Biochemist: The target is a surface antigen domain-containing protein from Acidocella aminolytica.

Target sequence: MSGIPTGVMTSGDWSAFQAAAQKLLGEMPSTLGQHQDWKGPSGASGTLTIERIYEKDDMPCRTLGSVFNTKTNPGTYQYKLNMCRDSKGEWKILS

Starting nanobody, numbered sequentially: DVQLVESGGGSVQAGGSLRLSCAASGRTSSILQMAWFRQAPGKEREFVVAINLLVGLTSYADSVKGRFTISVDNAKDTVYLQMNSLKPEDTAVYYCAASVLILGPSSKSKYWGLGTQVTVSS

Folding the sequences together gives this model.
């Protein structure tokens, strides 16, 4: 659909991103360099990669490297997400 | 959980300006995108603007481009919407939304505020 913002992620794009993160972090044991690609319905796409495996406060933690593109921006964007799994089994970004 | 509270709504004559605020609290480190939506009476909720906090990219609906500006104060976990050159067609309840990354059996990916009324009279 024309009119979907291409510089930011739509609800469907976030769902695709979340599914990739869920798949990547659900595969145990984690392996450095393990990755998962994703592609959203608006043309946003990317790769999540496990770049670090560690523990903090007795929680398993991972650093995910995120590389993604949008349809309207020619550059590839890079970001890191530090996520830990709490006692309820939920992965969350640490502040 | 994330809580979002909008403020700054009100009444203004056409051509005027308003500044909306959206204060986020709770697990704000999990917020990856902030957005404003609006809903006029009898219409479906429509997109206004979003900012992707991972990469700093913004996108505006065509109907507000050049008139509205989104900004973020990361130190206060607050997003602003500066609305200039307001038109009667901008009259709506404005909602703040956050896209979050929390993964698990009962995860929730999007949070909404309760909204703030903006009324633009001719």
């Amino acid at each position: 659909m024309s009119g979907i913002p291409t510089g930011v992620m739509t609800s469907g794009d976030w769902s695709a991103f979340q599914a990739a993160a869920q798949k990547l972090l659900g595969e145990m044991p984690s392996t450095l360099g393990q990755h998962q690609d994703w592609k959203g319905p608006s043309g946003a796409s990317g790769t999540l990669t496990i770049e670090r495996i560690y523990e903090k406060d007795d929680m398993p933690c991972r650093t995910l490297g995120s590389v993604f593109n949008t349809k309207t921006n020619p550059g590839t964007y890079q970001y890191k997400l530090n996520m830990c799994r709490d006692s309820k089994g939920e992965w969350k970004i640490l502040s | 959980d994330v809580q979002l509270v909008e403020s700054g709504g009100g009444s203004v004559q056409a051509g005027g300006s308003l500044r909306l605020s959206c204060a986020a609290s709770g697990r704000t480190s999990s917020i990856l995108q902030m957005a404003w939506f609006r809903q006029a009476p009898g219409k479906e909720r429509e997109f206004v603007v979003a900012i992707n906090l991972l990469v700093g990219l913004t996108s505006y609906a065509d109907s507000v481009k050049g008139r509205f500006t989104i900004s973020v104060d990361n130190a206060k976990d607050t997003v602003y919407l500066q609305m200039n050159s307001l038109k009667p067609e901008d009259t709506a309840v404005y909602y703040c939304a956050a896209s979050v990354l929390i993964l698990g059996p009962s995860s929730k990916s999007k949070y909404w505020g309760l909204g703030t009324q903006v009324t633009v009279s001719s």

All structures and binding effects discussed here are computed, not measured.

The first trial is S99Q, in the nanobody's CDR3. What happens?

Structural biologist: S99 rests against target W14. The variant is predicted to bind more tightly and becomes the parent, the design that further substitutions build on. Glutamine keeps that contact and adds a hydrogen bond to target Q18, so its longer reach probably helps.

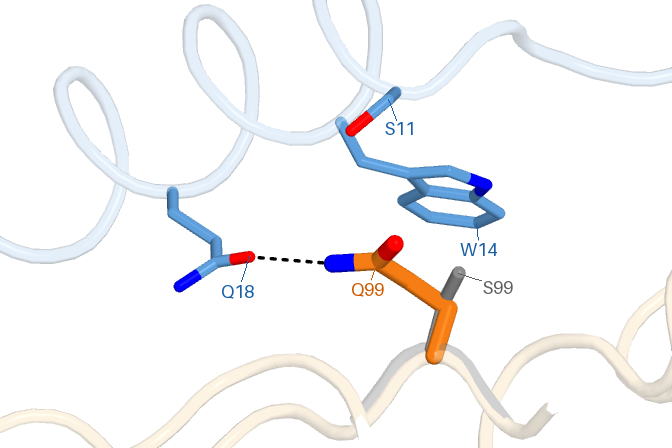
S99Q, with the old side chain gray, the new one orange, and target S11, W14 and Q18 blue. Dashes in these pictures mark polar contacts in a single prediction; the discussion ignores those that don't recur across predictions.

Biochemist: What about L101G, in the same loop?

Structural biologist: L101 sits among target F17, Q18, M83 and I93. Glycine scores far below the parent, so leucine stays. The variant cannot be placed reliably on the target, but removing the side chain likely empties a largely hydrophobic pocket.

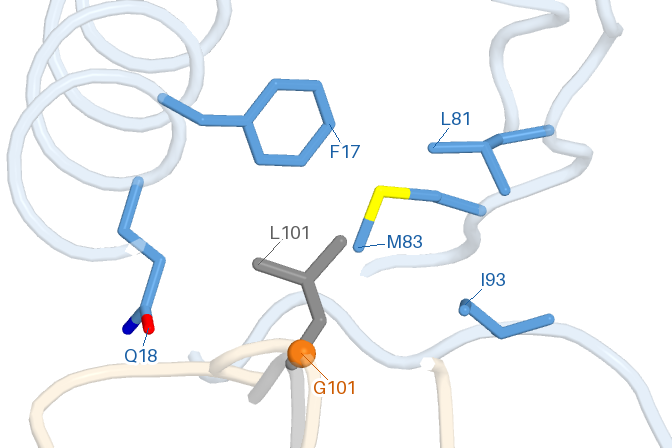
L101G laid onto the parent's pose, with target F17, Q18, M83 and I93.

Biochemist: How does the CDR1 pair S29L/Q33E fare?

Structural biologist: S29 touches target S95 and hydrogen-bonds to the backbone of I93. Q33 contacts target V8 and bonds to W14 and the M9 backbone. The pair is superior by the score, and both carry forward. L29 only grazes target I93 and L94, while E33 lies against target G7, V8 and W14 and bonds to the V8 and M9 backbone. A carboxylate suits backbone NH groups, but neither substitution can be credited alone.

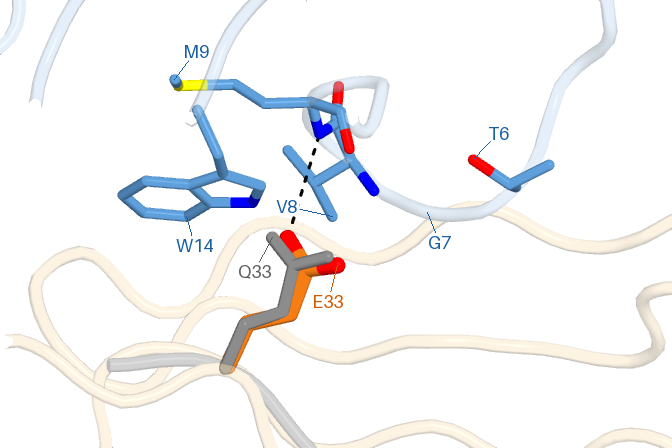
Q33E beside target G7, V8, M9 and W14.

Biochemist: And G104N, in CDR3?

Structural biologist: G104 brushes target Q22 and E90. With asparagine, the nanobody is predicted to bind more weakly, so glycine remains. N104 only skims Q22, and although the loop gains backbone hydrogen bonds, binder I102 loses target E90 and K92. Glycine may allow a loop shape that asparagine disturbs.

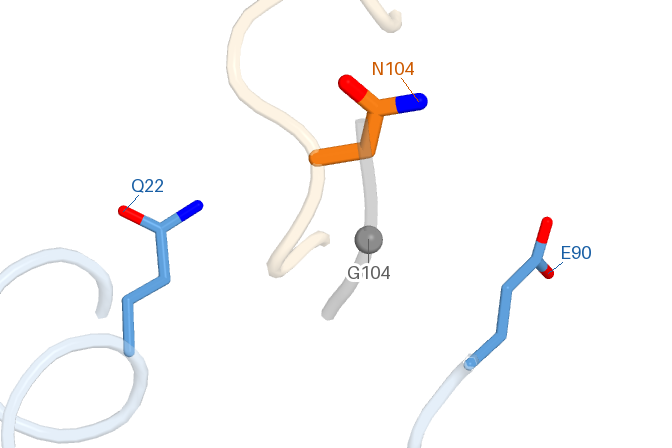
G104N with target Q22 and E90.

Biochemist: What does L103V do next door?

Structural biologist: L103 contacts target A21 and Q22, and its backbone hydrogen-bonds to that of W91. Valine scores about level with the parent and is not adopted. It keeps those interactions and also leans on target L25 and W91. Either aliphatic side chain seems adequate, with the backbone bond common to both.

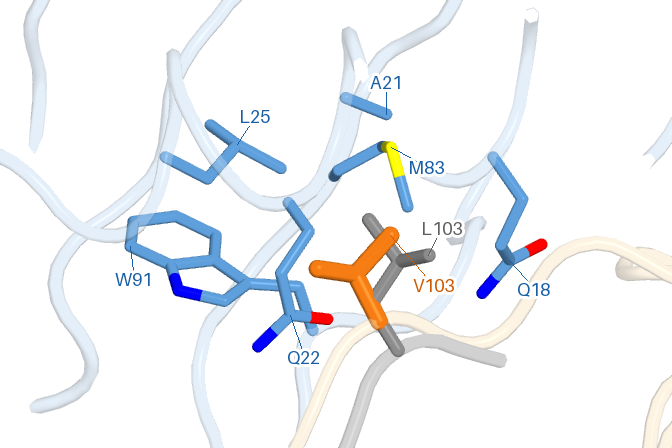
L103V among target A21, Q22, L25 and W91.

Biochemist: What comes of S107E, further along CDR3?

Structural biologist: S107 has a glancing contact with target E90. The variant is inferior by the score and is dropped. E107 finds no stable partner, and binder I102 loses target E90 and K92. Repulsion between the two glutamates may displace the loop.

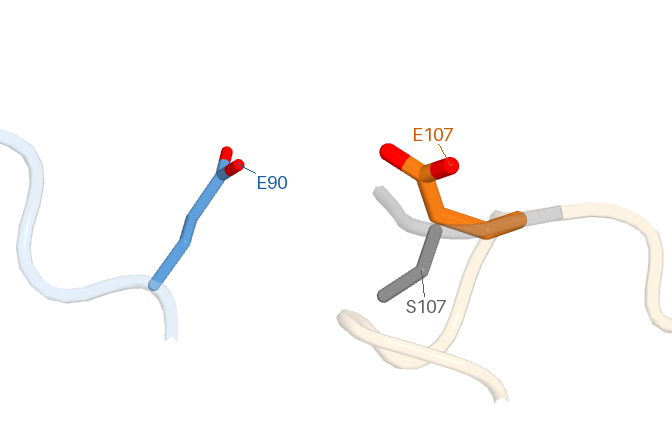
S107E with target E90.

Biochemist: Back in CDR1, what about E33T?

Structural biologist: E33 contacts target G7, V8 and W14 and bonds to the V8 and M9 backbone. Threonine scores below the parent, which keeps glutamate. T33 hydrogen-bonds to W14, but the backbone bonds vanish, and binder F47 and A50 lose target G7. Threonine is probably too short to hold that target loop.

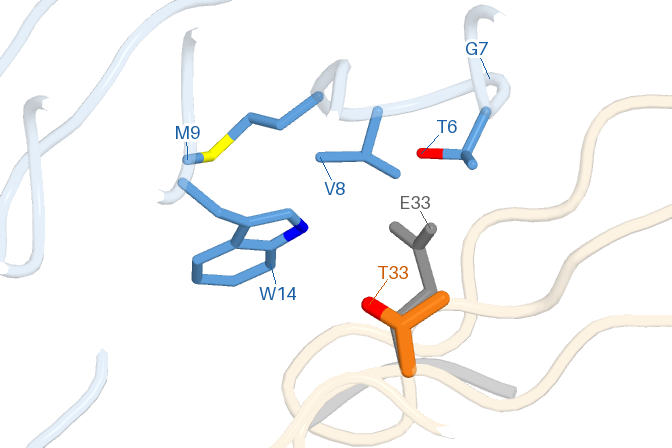
E33T beside target G7, V8, M9 and W14.

Biochemist: And S59T, in CDR2?

Structural biologist: In the parent, S59 touches target V8. Predicted binding is essentially unchanged, so serine stays. T59 hydrogen-bonds to target N73 instead, perhaps trading one modest interaction for another.

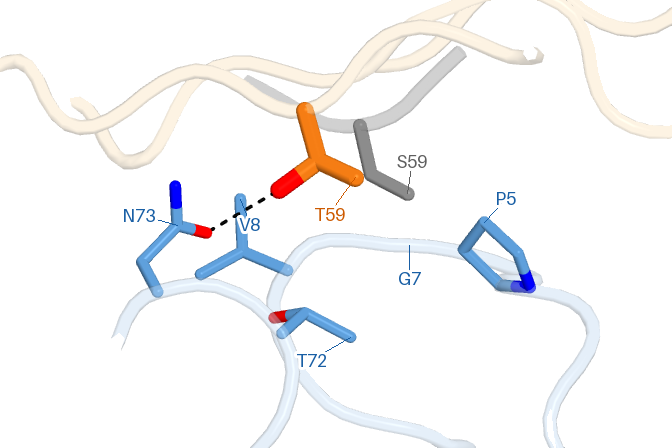
S59T with target P5, G7, V8 and N73.

Biochemist: How about S109T, in CDR3?

Structural biologist: S109 only just reaches target Q18. The two designs score about the same, and the parent stands. Threonine's contact is equally faint, so its extra methyl group apparently adds little.

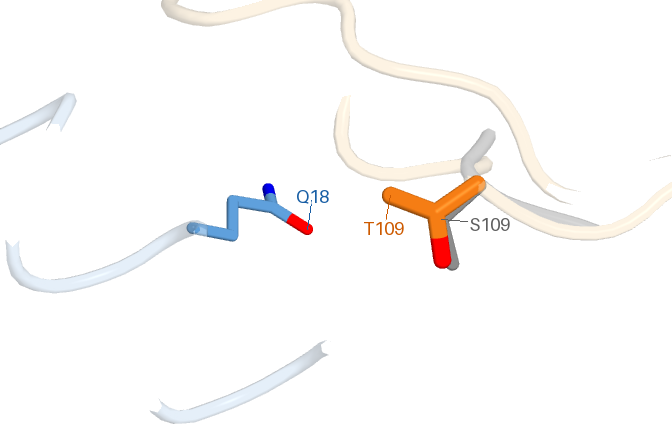
S109T with target Q18.

Biochemist: What happens with R27F, in CDR1?

Structural biologist: R27 lies against target K92, placing two positive charges close together. Phenylalanine makes no clear difference to the score and is not kept. It retains the K92 contact without the like charge, which suggests that the repulsion costs little.

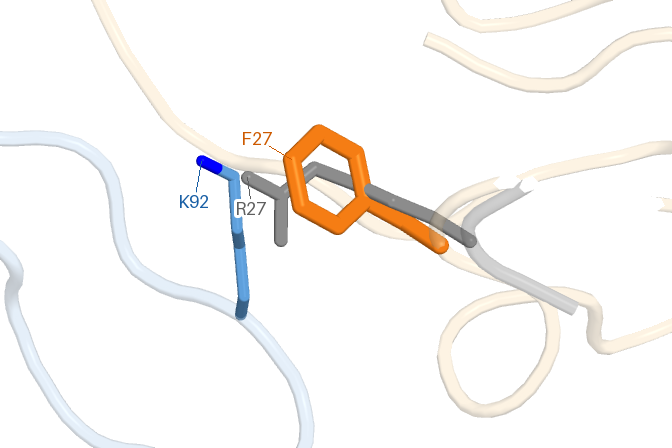
R27F with target K92.

Biochemist: What about E33F/Q99W, spanning CDR1 and CDR3?

Structural biologist: E33 bonds to the target's V8 and M9 backbone, and both old residues touch target W14. This pair is predicted to bind more weakly and is discarded. Both rings contact W14, and F33 also meets target I4 and T6, but the backbone bonds are gone. That loss is a plausible cause, as with E33T, though the effect of W99 cannot be separated.

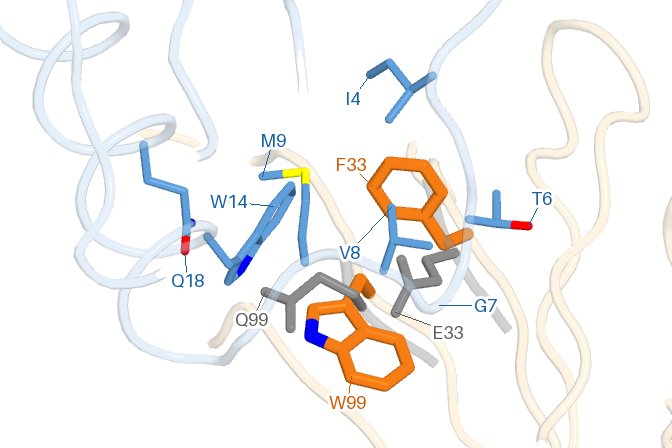
E33F/Q99W with target I4, T6, V8, M9 and W14.

Biochemist: And T58W, in CDR2?

Structural biologist: T58 makes only light contact with target V8 and N73. Tryptophan is far inferior by the score, so threonine stays. W58 has no lasting target contact. New interactions appear elsewhere, including a salt bridge from binder R27 to target E90, but binder E33 and F47 lose target G7, and E33 loses its bond to V8. The bulky ring may shift how the nanobody sits.

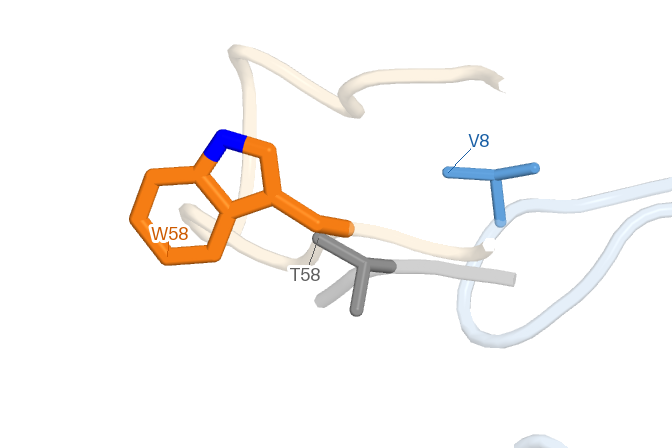
T58W with target V8.

Biochemist: What does N52F do in that loop?

Structural biologist: N52 touches only target V8. Phenylalanine scores above the parent and is carried forward. Its ring keeps V8 and reaches target W14, F68 and Y79, probably filling an aromatic hollow that the small, polar asparagine leaves open.

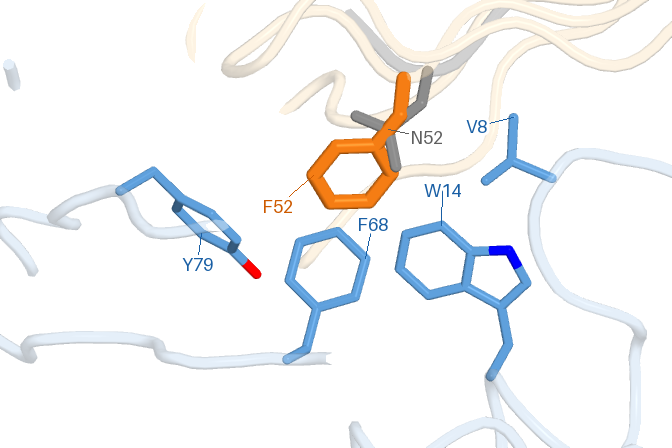
N52F among target V8, W14, F68 and Y79.

Biochemist: On that parent, what about the reversion E33Q?

Structural biologist: Here E33 contacts target G7, V8 and W14 and bonds to the V8 backbone. Glutamine scores about the same, so glutamate is retained. Q33 bonds to the V8 and M9 backbone and touches W14. Reach and hydrogen bonding therefore seem more important than charge, and the earlier gain from S29L/Q33E need not come from glutamate.

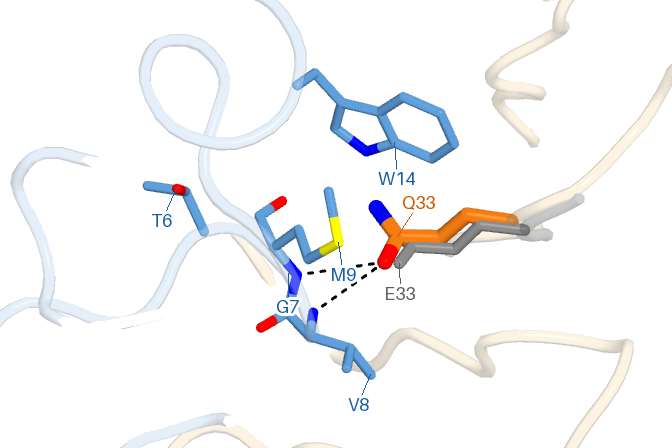
E33Q beside target G7, V8, M9 and W14.

Biochemist: How does S109N fare, in CDR3?

Structural biologist: S109 still just grazes target Q18. Asparagine is superior by the score and joins the parent. N109 makes fuller contact with Q18, plausibly because it extends further than serine or threonine.

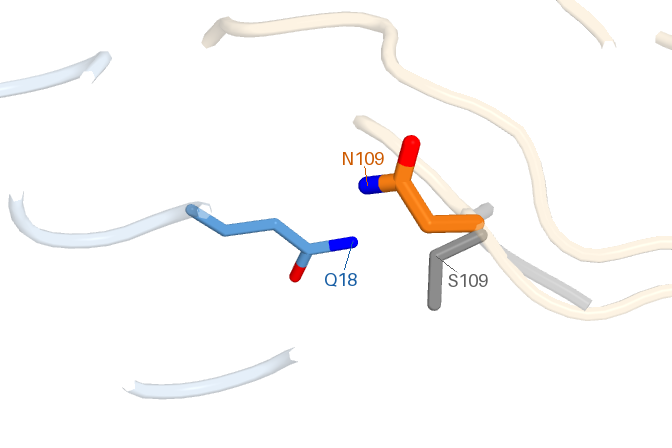
S109N with target Q18.

Biochemist: And L54R, in CDR2?

Structural biologist: L54 rests on target Y79. The variant is predicted to bind more tightly and becomes the parent. R54 keeps Y79 and hydrogen-bonds to the backbone of target K80, while binder E33 regains its bond to target M9. Arginine's long stem probably stands in for leucine, leaving its tip free to reach a backbone carbonyl.

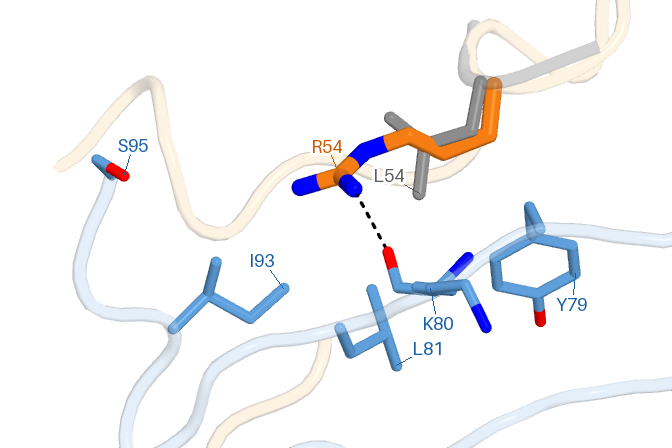
L54R with target Y79, K80 and L81.

Biochemist: What about F52M, also in CDR2?

Structural biologist: F52 nestles among target V8, W14, F68 and Y79. Methionine scores far below the parent, so phenylalanine stays. M52 keeps only Y79 of those partners and picks up target I4, while binder E33 loses its bond to target M9. Since both asparagine and methionine fall short, the site appears to favor a broad, rigid ring, beyond simple hydrophobicity.

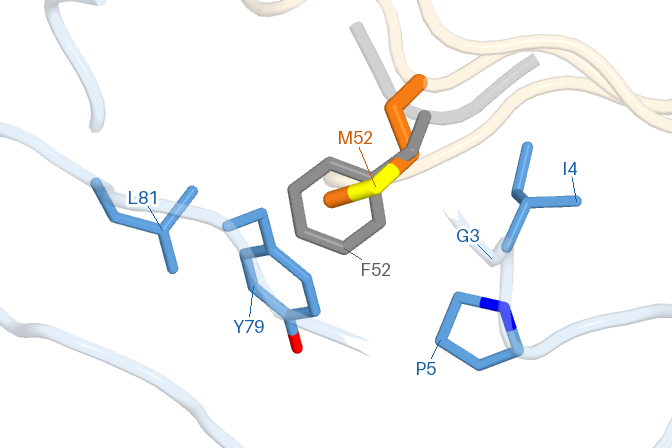
F52M with the parent laid onto the new pose, showing target I4, P5, Y79 and L81.

Biochemist: Which design is best overall?

Structural biologist: The one carrying S29L/Q33E/N52F/L54R/S99Q/S109N. It scores far above the starting nanobody, and its interface is predicted with confidence.

Its sequence: DVQLVESGGGSVQAGGSLRLSCAASGRTLSILEMAWFRQAPGKEREFVVAIFLRVGLTSYADSVKGRFTISVDNAKDTVYLQMNSLKPEDTAVYYCAAQVLILGPSSKNKYWGLGTQVTVSS

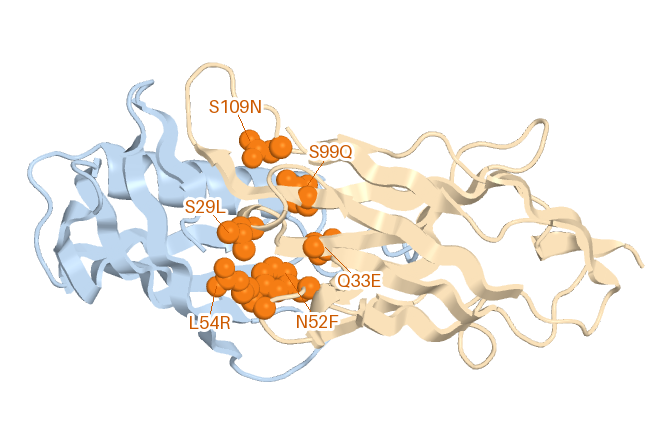
The final complex, with the target pale blue, the binder pale orange, and side chains that differ from the start as orange spheres.

Biochemist: So what does this target want from a binder?

Structural biologist: The predictions favor two hydrophobic anchors: an aromatic ring at binder position 52, against target V8, W14, F68 and Y79, and leucine at 101, against target F17 and M83. Binder position 103 accepts leucine or valine, with its backbone bonded to target W91.

Around those anchors, they favor polar side chains long enough to reach their partners. That means glutamate or glutamine at 33 for the target's V8 and M9 backbone, arginine at 54 for target Y79 and the K80 backbone, glutamine at 99 beside target W14, and asparagine at 109 against target Q18.

In the binder, they argue against losing the side chain at 101 or the ring at 52, and against giving up the backbone bonds made by 33. Even positions with little target contact need care, since tryptophan at 58, asparagine in place of G104, and glutamate at 107 near target E90 are all predicted to weaken binding.